Q: Which surface of the target, a DUF6869 domain-containing protein from Gammaproteobacteria, does this nanobody cover? These are the starting sequences, each numbered sequentially along its own chain, not by an antibody scheme.
Target: MSDDSIDEWWKGISDKSLCEFIQKWFAEIDLDDEENTPRGSDVVMMNFLASDEFQWSFIIKVFELAYDARHLETMAAGPVEHLLAFHGDKYISEIETLSSANENFAWMMTGVWQHKMSDEVWARVQKIQGSCEQ
Binder: QVQLQESGGGSVQAGGSLRLSCVASGSVFNITAMDWYRQAPGKQRELVAGIFSNGLTDYGDFVKGRFTISRDNAKNTVYLQMDSLKPEDTAVYYCAARLRLAQYDFRRYWGHGTQVTVSS

Computed backbone of the complex, before any changes:
Amino acid sequence: MSDDSIDEWWKGISDKSLCEFIQKWFAEIDLDDEENTPRGSDVVMMNFLASDEFQWSFIIKVFELAYDARHLETMAAGPVEHLLAFHGDKYISEIETLSSANENFAWMMTGVWQHKMSDEVWARVQKIQGSCEQ
Amino acid sequence: QVQLQESGGGSVQAGGSLRLSCVASGSVFNITAMDWYRQAPGKQRELVAGIFSNGLTDYGDFVKGRFTISRDNAKNTVYLQMDSLKPEDTAVYYCAARLRLAQYDFRRYWGHGTQVTVSS
Repeated sequence: MSDDSIDEWWKGISDKSLCEFIQKWFAEIDLDDEENTPRGSDVVMMNFLASDEFQWSFIIKVFELAYDARHLETMAAGPVEHLLAFHGDKYISEIETLSSANENFAWMMTGVWQHKMSDEVWARVQKIQGSCEQ
Repeated sequence: QVQLQESGGGSVQAGGSLRLSCVASGSVFNITAMDWYRQAPGKQRELVAGIFSNGLTDYGDFVKGRFTISRDNAKNTVYLQMDSLKPEDTAVYYCAARLRLAQYDFRRYWGHGTQVTVSS
């Protein structure tokens, strides 16, 4: 009998618990070793199963809490790429706005790859990335 | 796999300078950042400086402009120029390479470290 239970930890999560989860994720990123690689599986699961609105709220909270450029690199290559691949048309304008208003957000976007994004969304991401060059 | 080889450590008087080098070899195409960390006896390993593939740099707060990280992409080499050295900079300095293996999947590979000793 397969395990059919998926812990949807994001449902009903308090702001405090979300912050604690994200801080644990940062501590795992800070270690970056192979025994801790599954640590991102909860984030991956959430990105596939949670609403795009929660995914966006998660991205915003991660960005607010990040204190190391490597946190920003990781959020770009995971949650942000995922959101743009599946919901890019809805969120790209907000990402452009945040990138214009915050140099660290714009820098974070330089870590985003096209992957499965539409060409239209990707062209707008590339414009953000080009604006970060000196 | 990435292999990292540090060099340039040694002993110097306070106020002096050292230049550390780290050569990366192996699967270097996935490297997104090259960093220097340090660890003094009884202390946790801490970030000294990092340089990202797009050229941006960051530094630990304690550096306060005394160190400069730079990169020679043709040689897969990162450098740490350490000026105005203080006894509290005494530590083993580690080169690290951060690789993006896949979406959500990063790994850090470490060099063996090089000793820096700063005498009063």

A: It covers a mostly helical face with charges of both signs. The target's R70 sits near the centre, with acidic D32, E73 and E81 around it, and W107, A77, G78 and P79 offer greasier ground. On the binder, D35 (CDR1) and D58 (CDR2) pair with R70, while R98, R100 and R108 (CDR3) reach the acids. F52 (CDR2) and Y104 (CDR3) add aromatic contact. All of this, structures and rankings alike, is computed; nothing here is measured. A replacement is kept only if its candidate ranks better than the working design, which at first is the starting binder.

Q: What happens with D35E in CDR1 together with R107N in CDR3?

A: The candidate ranks far worse. D35's salt bridge with the target's R70 fades to a marginal touch from E35, and N107 loses most of R107's contact with E34. Q103 and R108 also lose hydrogen bonds, to E81 and to the backbone of D30. N107 has no positive charge to offer E34, which may contribute, but the pair can't be separated here.

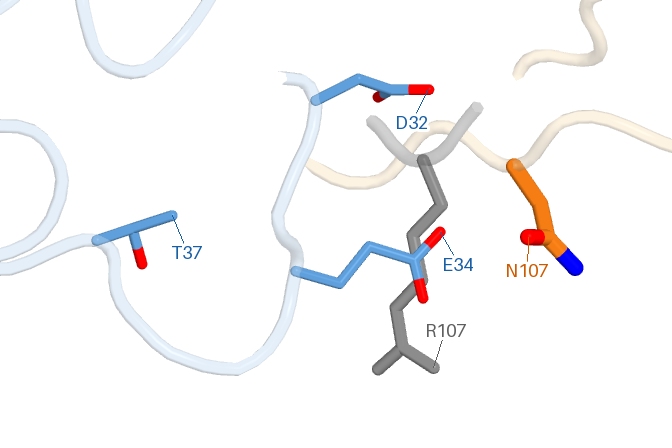
Close-up of R107N, with the old side chain in gray, the new one in orange and target residues D32, E34 and T37 in blue. Throughout, dashed lines are the polar contacts of just the one model drawn; only those that persist from model to model count as bonds in the text.

Q: And D58P in CDR2 with Y104V in CDR3?

A: Far worse again. D58 bridges R70, though it also lies near the like-charged D68. Y104 rests against V44, G78 and P79 and hydrogen-bonds to N47 and H82. The model finds no reliable placement for the variant. Proline has no charge for R70, and valine lacks tyrosine's ring and hydroxyl; either loss could matter.

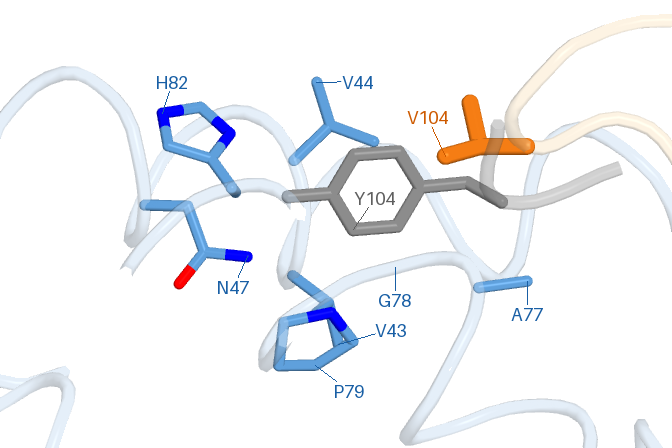
Close-up of Y104V, laid onto the earlier design's pose, with target residues including V44, N47, P79 and H82.

Q: Next, D35W in CDR1 and R100N in CDR3?

A: This candidate ranks far worse. D35 gives up its salt bridge with R70, and R100 gives up one with E81 plus contact with A77 and W113. No trustworthy pose emerges. Both replacements remove a charge that faces an opposite charge on the target, a likely but unseparated cause.

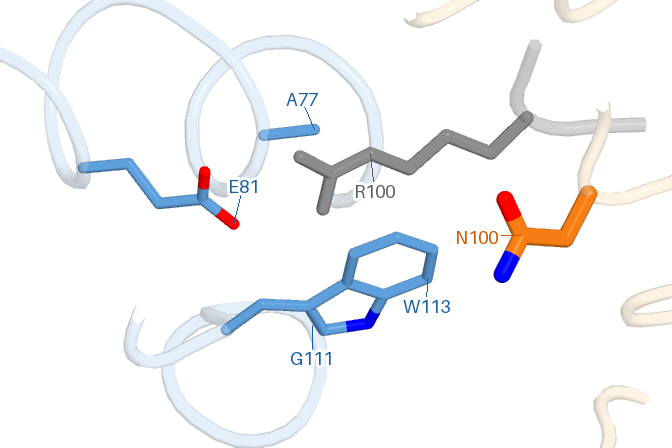
Close-up of R100N, laid onto the earlier design's pose, with target residues A77, E81, G111 and W113.

Q: What of R98Y with Y109H, both in CDR3?

A: It ranks far worse, with no dependable pose. R98 is well occupied in the working design, with salt bridges to D32 and E73, a hydrogen bond to T74 and contact with R70. Y109 only grazes E34. Tyrosine can't supply arginine's positive charge, so the change at R98 is the more probable culprit, though not a proven one.

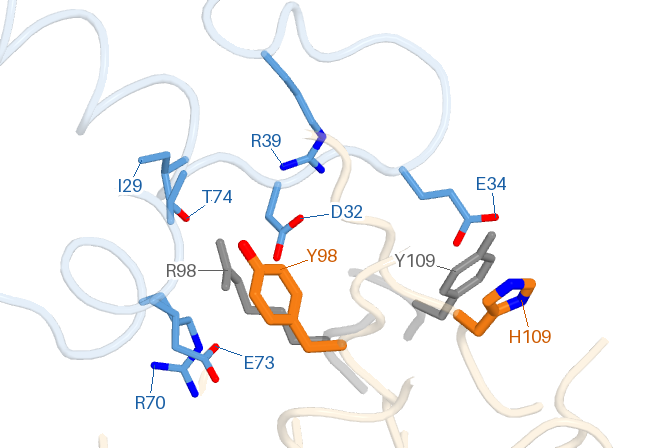
Close-up of R98Y and Y109H, with target residues including D32, E34, E73 and T74.

Q: D58N in CDR2, combined with R107Y in CDR3?

A: The ranking drops a long way. D58 loses the charge that pairs with R70, and R107 loses the one it holds beside E34. Asparagine is close to aspartate in size, so charge is the plainer explanation at that position, but the variant isn't placed with confidence and the blame stays shared.

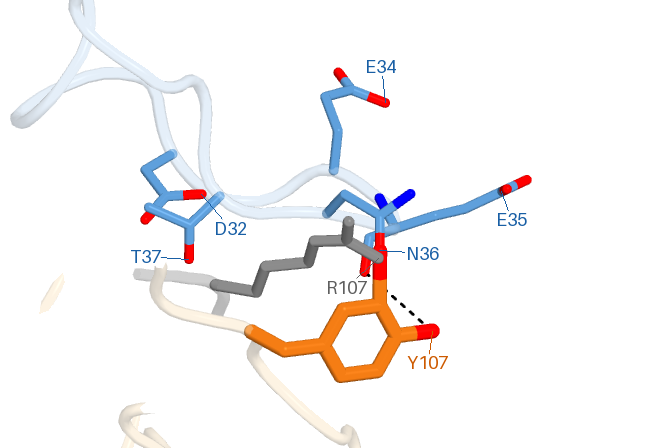
Close-up of R107Y, with target residues including D32, E34, E35 and T37.

Q: G50Q in CDR2 with R98K in CDR3 keeps a positive charge at 98. How does that fare?

A: Still far worse. K98 keeps its salt bridge with E73 but loses the one with D32, the hydrogen bond to T74 and the contact with R70. Q50, replacing a glycine that hardly meets the target, now leans on R70, while D35, L47 and F52 all lose their contacts there. The bulkier Q50 may disturb the surroundings of R70, but K98 could be equally responsible.

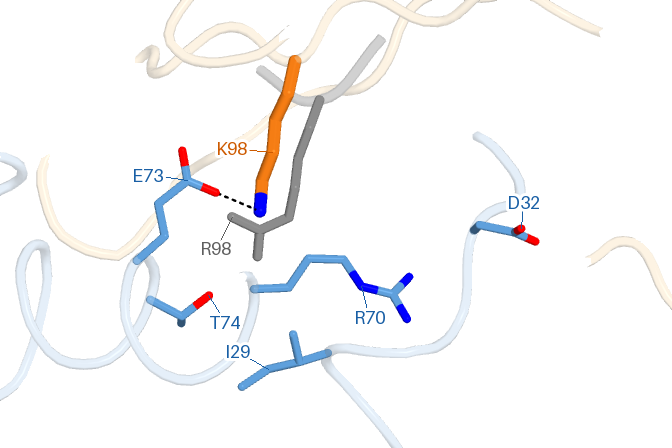
Close-up of R98K, with target residues including D32, R70, E73 and T74.

Q: And N54V in CDR2 with R100I in CDR3?

A: That one ranks far worse too. N54 hydrogen-bonds to T110, and R100 bridges E81 while touching A77 and W113. Valine and isoleucine have nonpolar side chains that can't replace those polar links, which probably hurts. The new pose is too uncertain to read further.

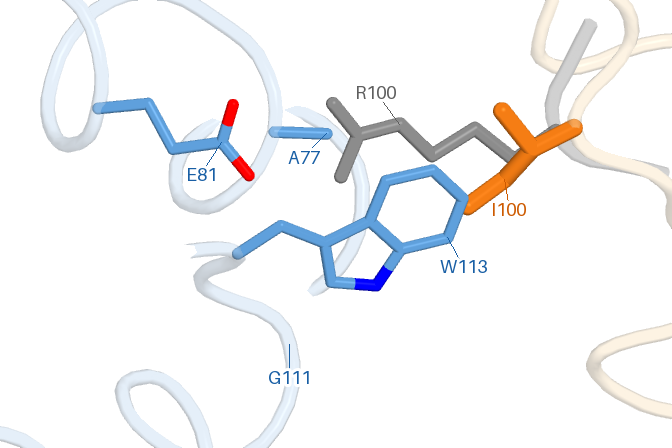
Close-up of R100I, laid onto the earlier design's pose, with target residues A77, E81, G111 and W113.

Q: What if two CDR3 arginines change at once, R98S and R108D?

A: The candidate falls far behind. R98 serves D32, E73 and T74; R108 bridges D32 and hydrogen-bonds to the backbone of D30, despite lying near the like-charged R70. Serine is neutral, and aspartate puts a negative charge beside acidic residues, so lost attraction is a reasonable inference. The model gives no firm pose, and the two effects can't be divided.

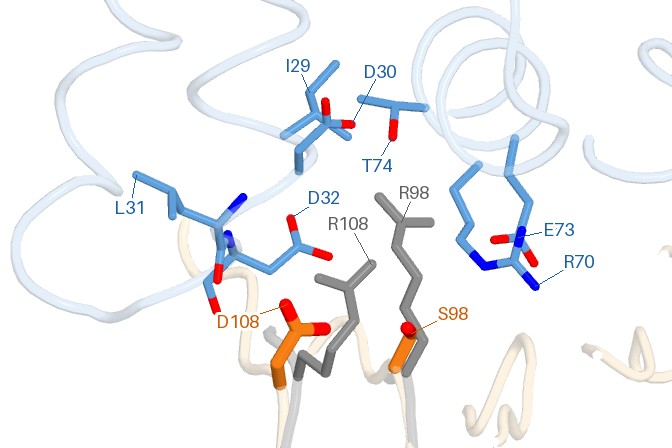
Close-up of R98S and R108D, laid onto the earlier design's pose, with target residues including D30, D32, R70 and E73.

Q: Now a single replacement: D35N in CDR1?

A: It ranks far worse, and here the loss belongs to one position. N35 keeps no steady contact with the target, where D35 had its salt bridge with R70. L47 and D58 also lose their contacts with R70, and R98 loses its bridge to D32. Since the two side chains are similar in size, the missing negative charge is the likely reason.

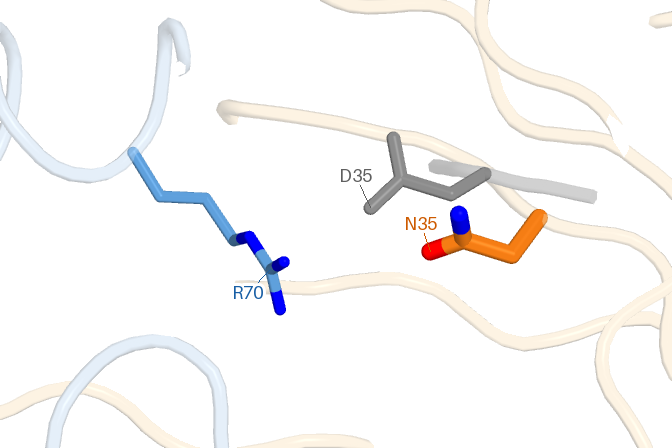
Close-up of D35N, with target residue R70.

Q: R100M in CDR3, also alone?

A: Far worse. Methionine is long and flexible but uncharged, so it can't keep R100's salt bridge with E81. That loss may outweigh any greasy contact it could make near A77 and W113, though no reliable pose shows where it goes.

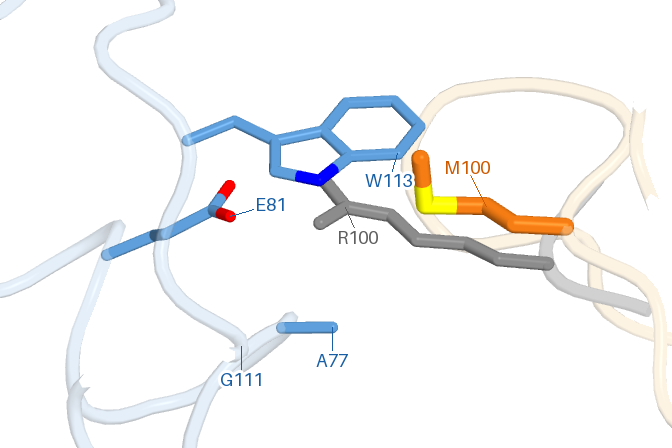
Close-up of R100M, laid onto the earlier design's pose, with target residues A77, E81, G111 and W113.

Q: D35E appeared earlier in a pair. What does it do by itself?

A: It ranks about the same, so the working design stays unchanged. E35 keeps the negative charge, the salt bridge with R70 and close contact with it. Elsewhere R98 loses its bridge to D32, R107 its contact with E34, and R108 its hydrogen bond to the backbone of D30. The result suggests that the earlier pair's drop needed R107N, alone or in combination.

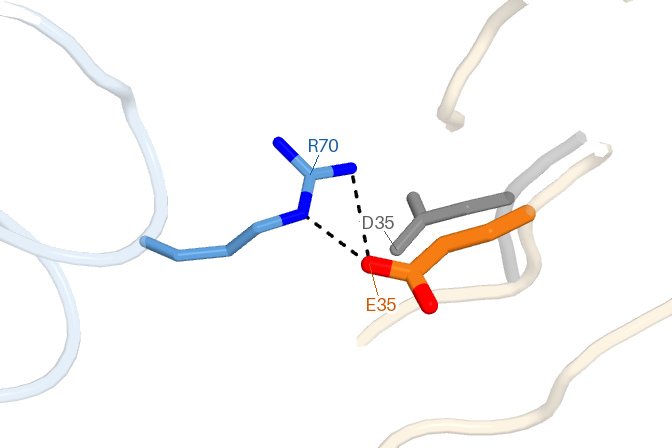
Close-up of D35E, with target residue R70.

Q: G50S and F52W, both in CDR2?

A: This pair ranks far worse. S50, like G50, has only slight contact with R70. W52 still lies against A69, R70 and W107 but loses E73, while L47 and D58 lose their contacts with R70 and R108 loses its packing against D32. Tryptophan's larger ring system may fit less well than phenylalanine's, though G50S isn't excluded as a cause.

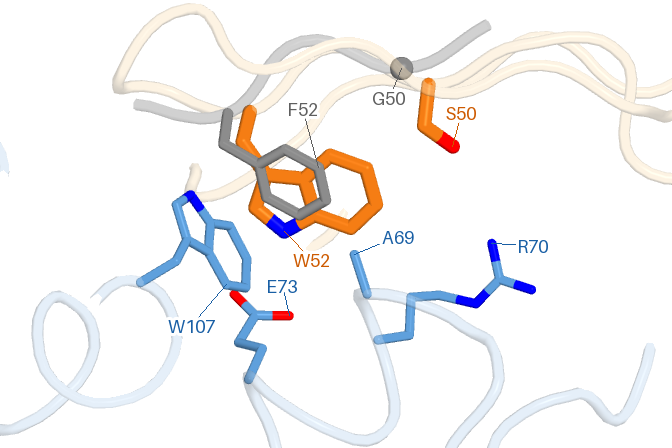
Close-up of G50S and F52W, with target residues A69, R70, E73 and W107.

Q: And L56R in CDR2?

A: It ranks better, and R56 enters the working design. L56 touches only W107; R56 keeps that contact and adds a hydrogen bond to N104. The added polar reach plausibly explains the gain. R107 loses its contact with E34, so that contact doesn't appear essential to a better ranking.

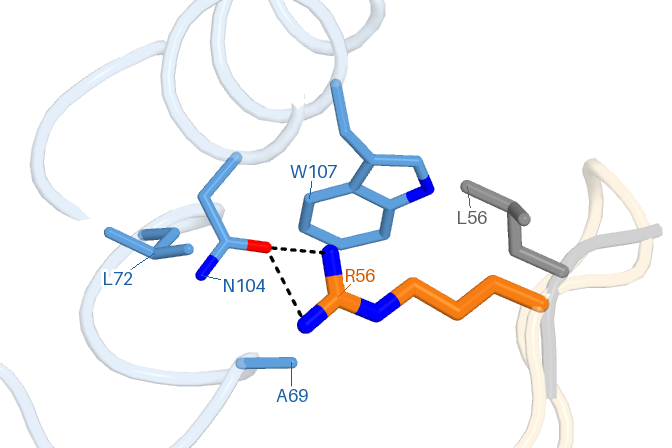
Close-up of L56R, with target residues A69, L72, N104 and W107.

Q: With R56 in place, what does R108Y in CDR3 do?

A: The candidate ranks far worse. The contacts don't explain this well: in the current working design, R108's only listed interaction is an unfavourable closeness to R70, and Y108 has no confident placement. The position is evidently sensitive in the predictions, but the reason stays open.

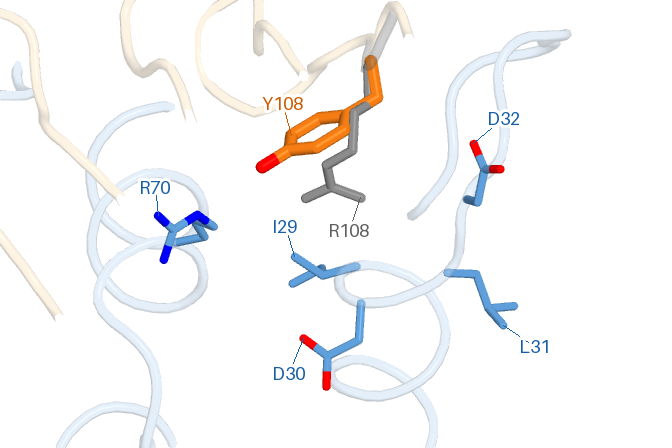
Close-up of R108Y, laid onto the earlier design's pose, with target residues I29, D30, L31, D32 and R70.

Q: D58E in CDR2 keeps the charge. Is that enough?

A: No, it ranks worse, though not far worse. E58 still bridges R70, still sits near D68, and gains a hydrogen bond to the backbone of A69. Y104 gains contact with N47 but loses its backbone-to-backbone hydrogen bond with A77, and L47 loses R70. The longer acid may simply fit less well.

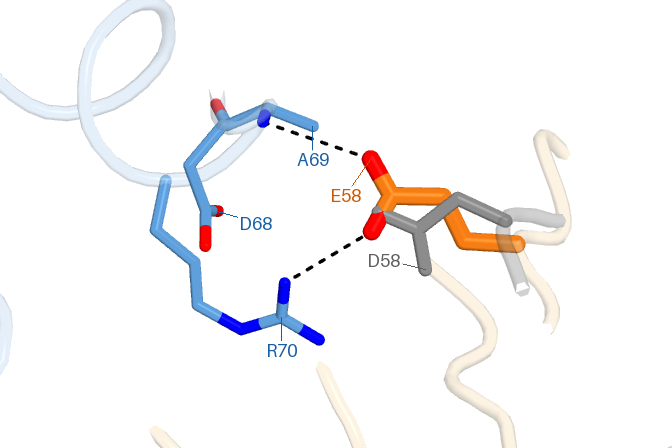
Close-up of D58E, with target residues D68, A69 and R70.

Q: A33V in CDR1 with N54R in CDR2?

A: This candidate ranks better, and both replacements are carried forward. A33 has no steady target contact; V33 rests against R70. N54 hydrogen-bonds to W107 and T110; R54 keeps hydrogen bonds to both, the one at W107 now to its backbone, and adds a salt bridge with E73. That new charge pairing probably helps, but V33's share is unknown.

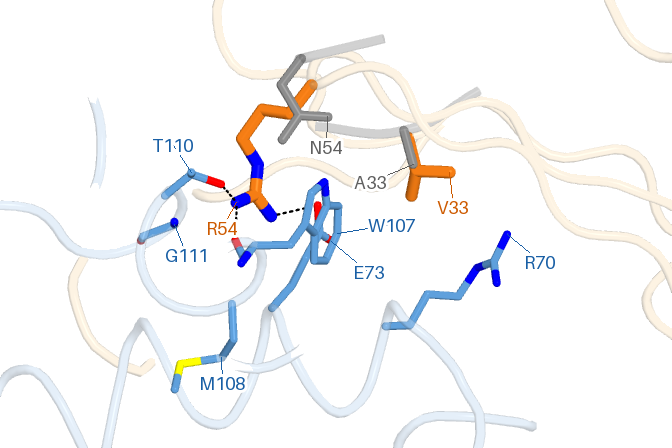
Close-up of A33V and N54R, with target residues including R70, E73, W107 and T110.

Q: Finally, R56S in CDR2 with R100L in CDR3?

A: It ranks far worse. R56 would give up its bond to N104 and its contact with W107, and R100 its bridge to E81 and its hydrogen bond to the backbone of G111. Leucine, like methionine before it, can't pair with E81, so R100L may account for much of the drop. The pose is unreliable, and R56S may contribute.

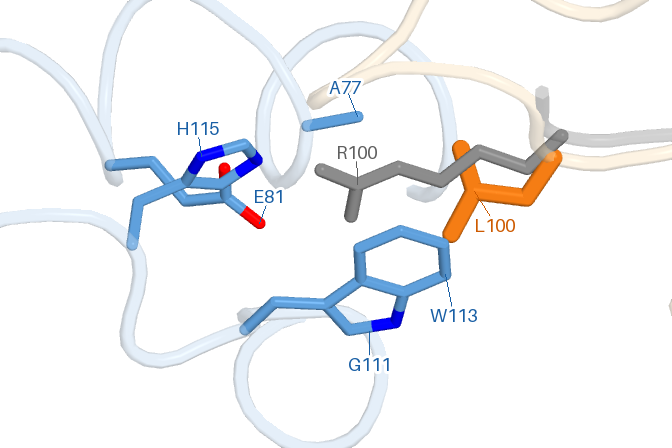
Close-up of R100L, laid onto the earlier design's pose, with target residues including A77, E81, G111 and W113.

Q: Which design ends up best?

A: The one carrying A33V, N54R and L56R, which ranks far better than the start in the predictions.
Final binder: QVQLQESGGGSVQAGGSLRLSCVASGSVFNITVMDWYRQAPGKQRELVAGIFSRGRTDYGDFVKGRFTISRDNAKNTVYLQMDSLKPEDTAVYYCAARLRLAQYDFRRYWGHGTQVTVSS

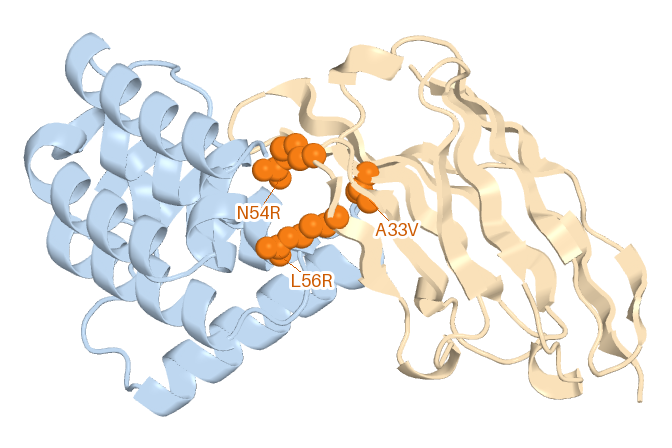
The whole final complex, with the target in pale blue, the binder in pale orange and the side chains changed from the start as orange spheres.

Q: So what does this target want from a binder?

A: The predictions favor matching its charges. Facing R70, position 35 needs an acid: aspartate and glutamate rank about level, while asparagine alone is far worse. Position 58 favors aspartate specifically, since glutamate ranks worse and the neutral versions fail in pairs. Facing E81, position 100 needs arginine; methionine alone ranks far worse, and asparagine, isoleucine and leucine do so in pairs. Arginine also looks best at 98, near E73 and T74, where even lysine falls short, though every test there includes a second change.

Along the W107 side, arginine at 56 is favored over leucine, and arginine at 54 comes with a gain shared with V33. Phenylalanine at 52 and tyrosine at 104 look worth keeping, on paired evidence only. Keep R108 too, although its contacts don't say why; R107 remains unsettled. T32, L47, Q103 and F106 also touch the target but are never varied. Above all, avoid neutral side chains where a charge faces its opposite, and be wary of added bulk near R70. Whether any of these designs really binds is still unknown.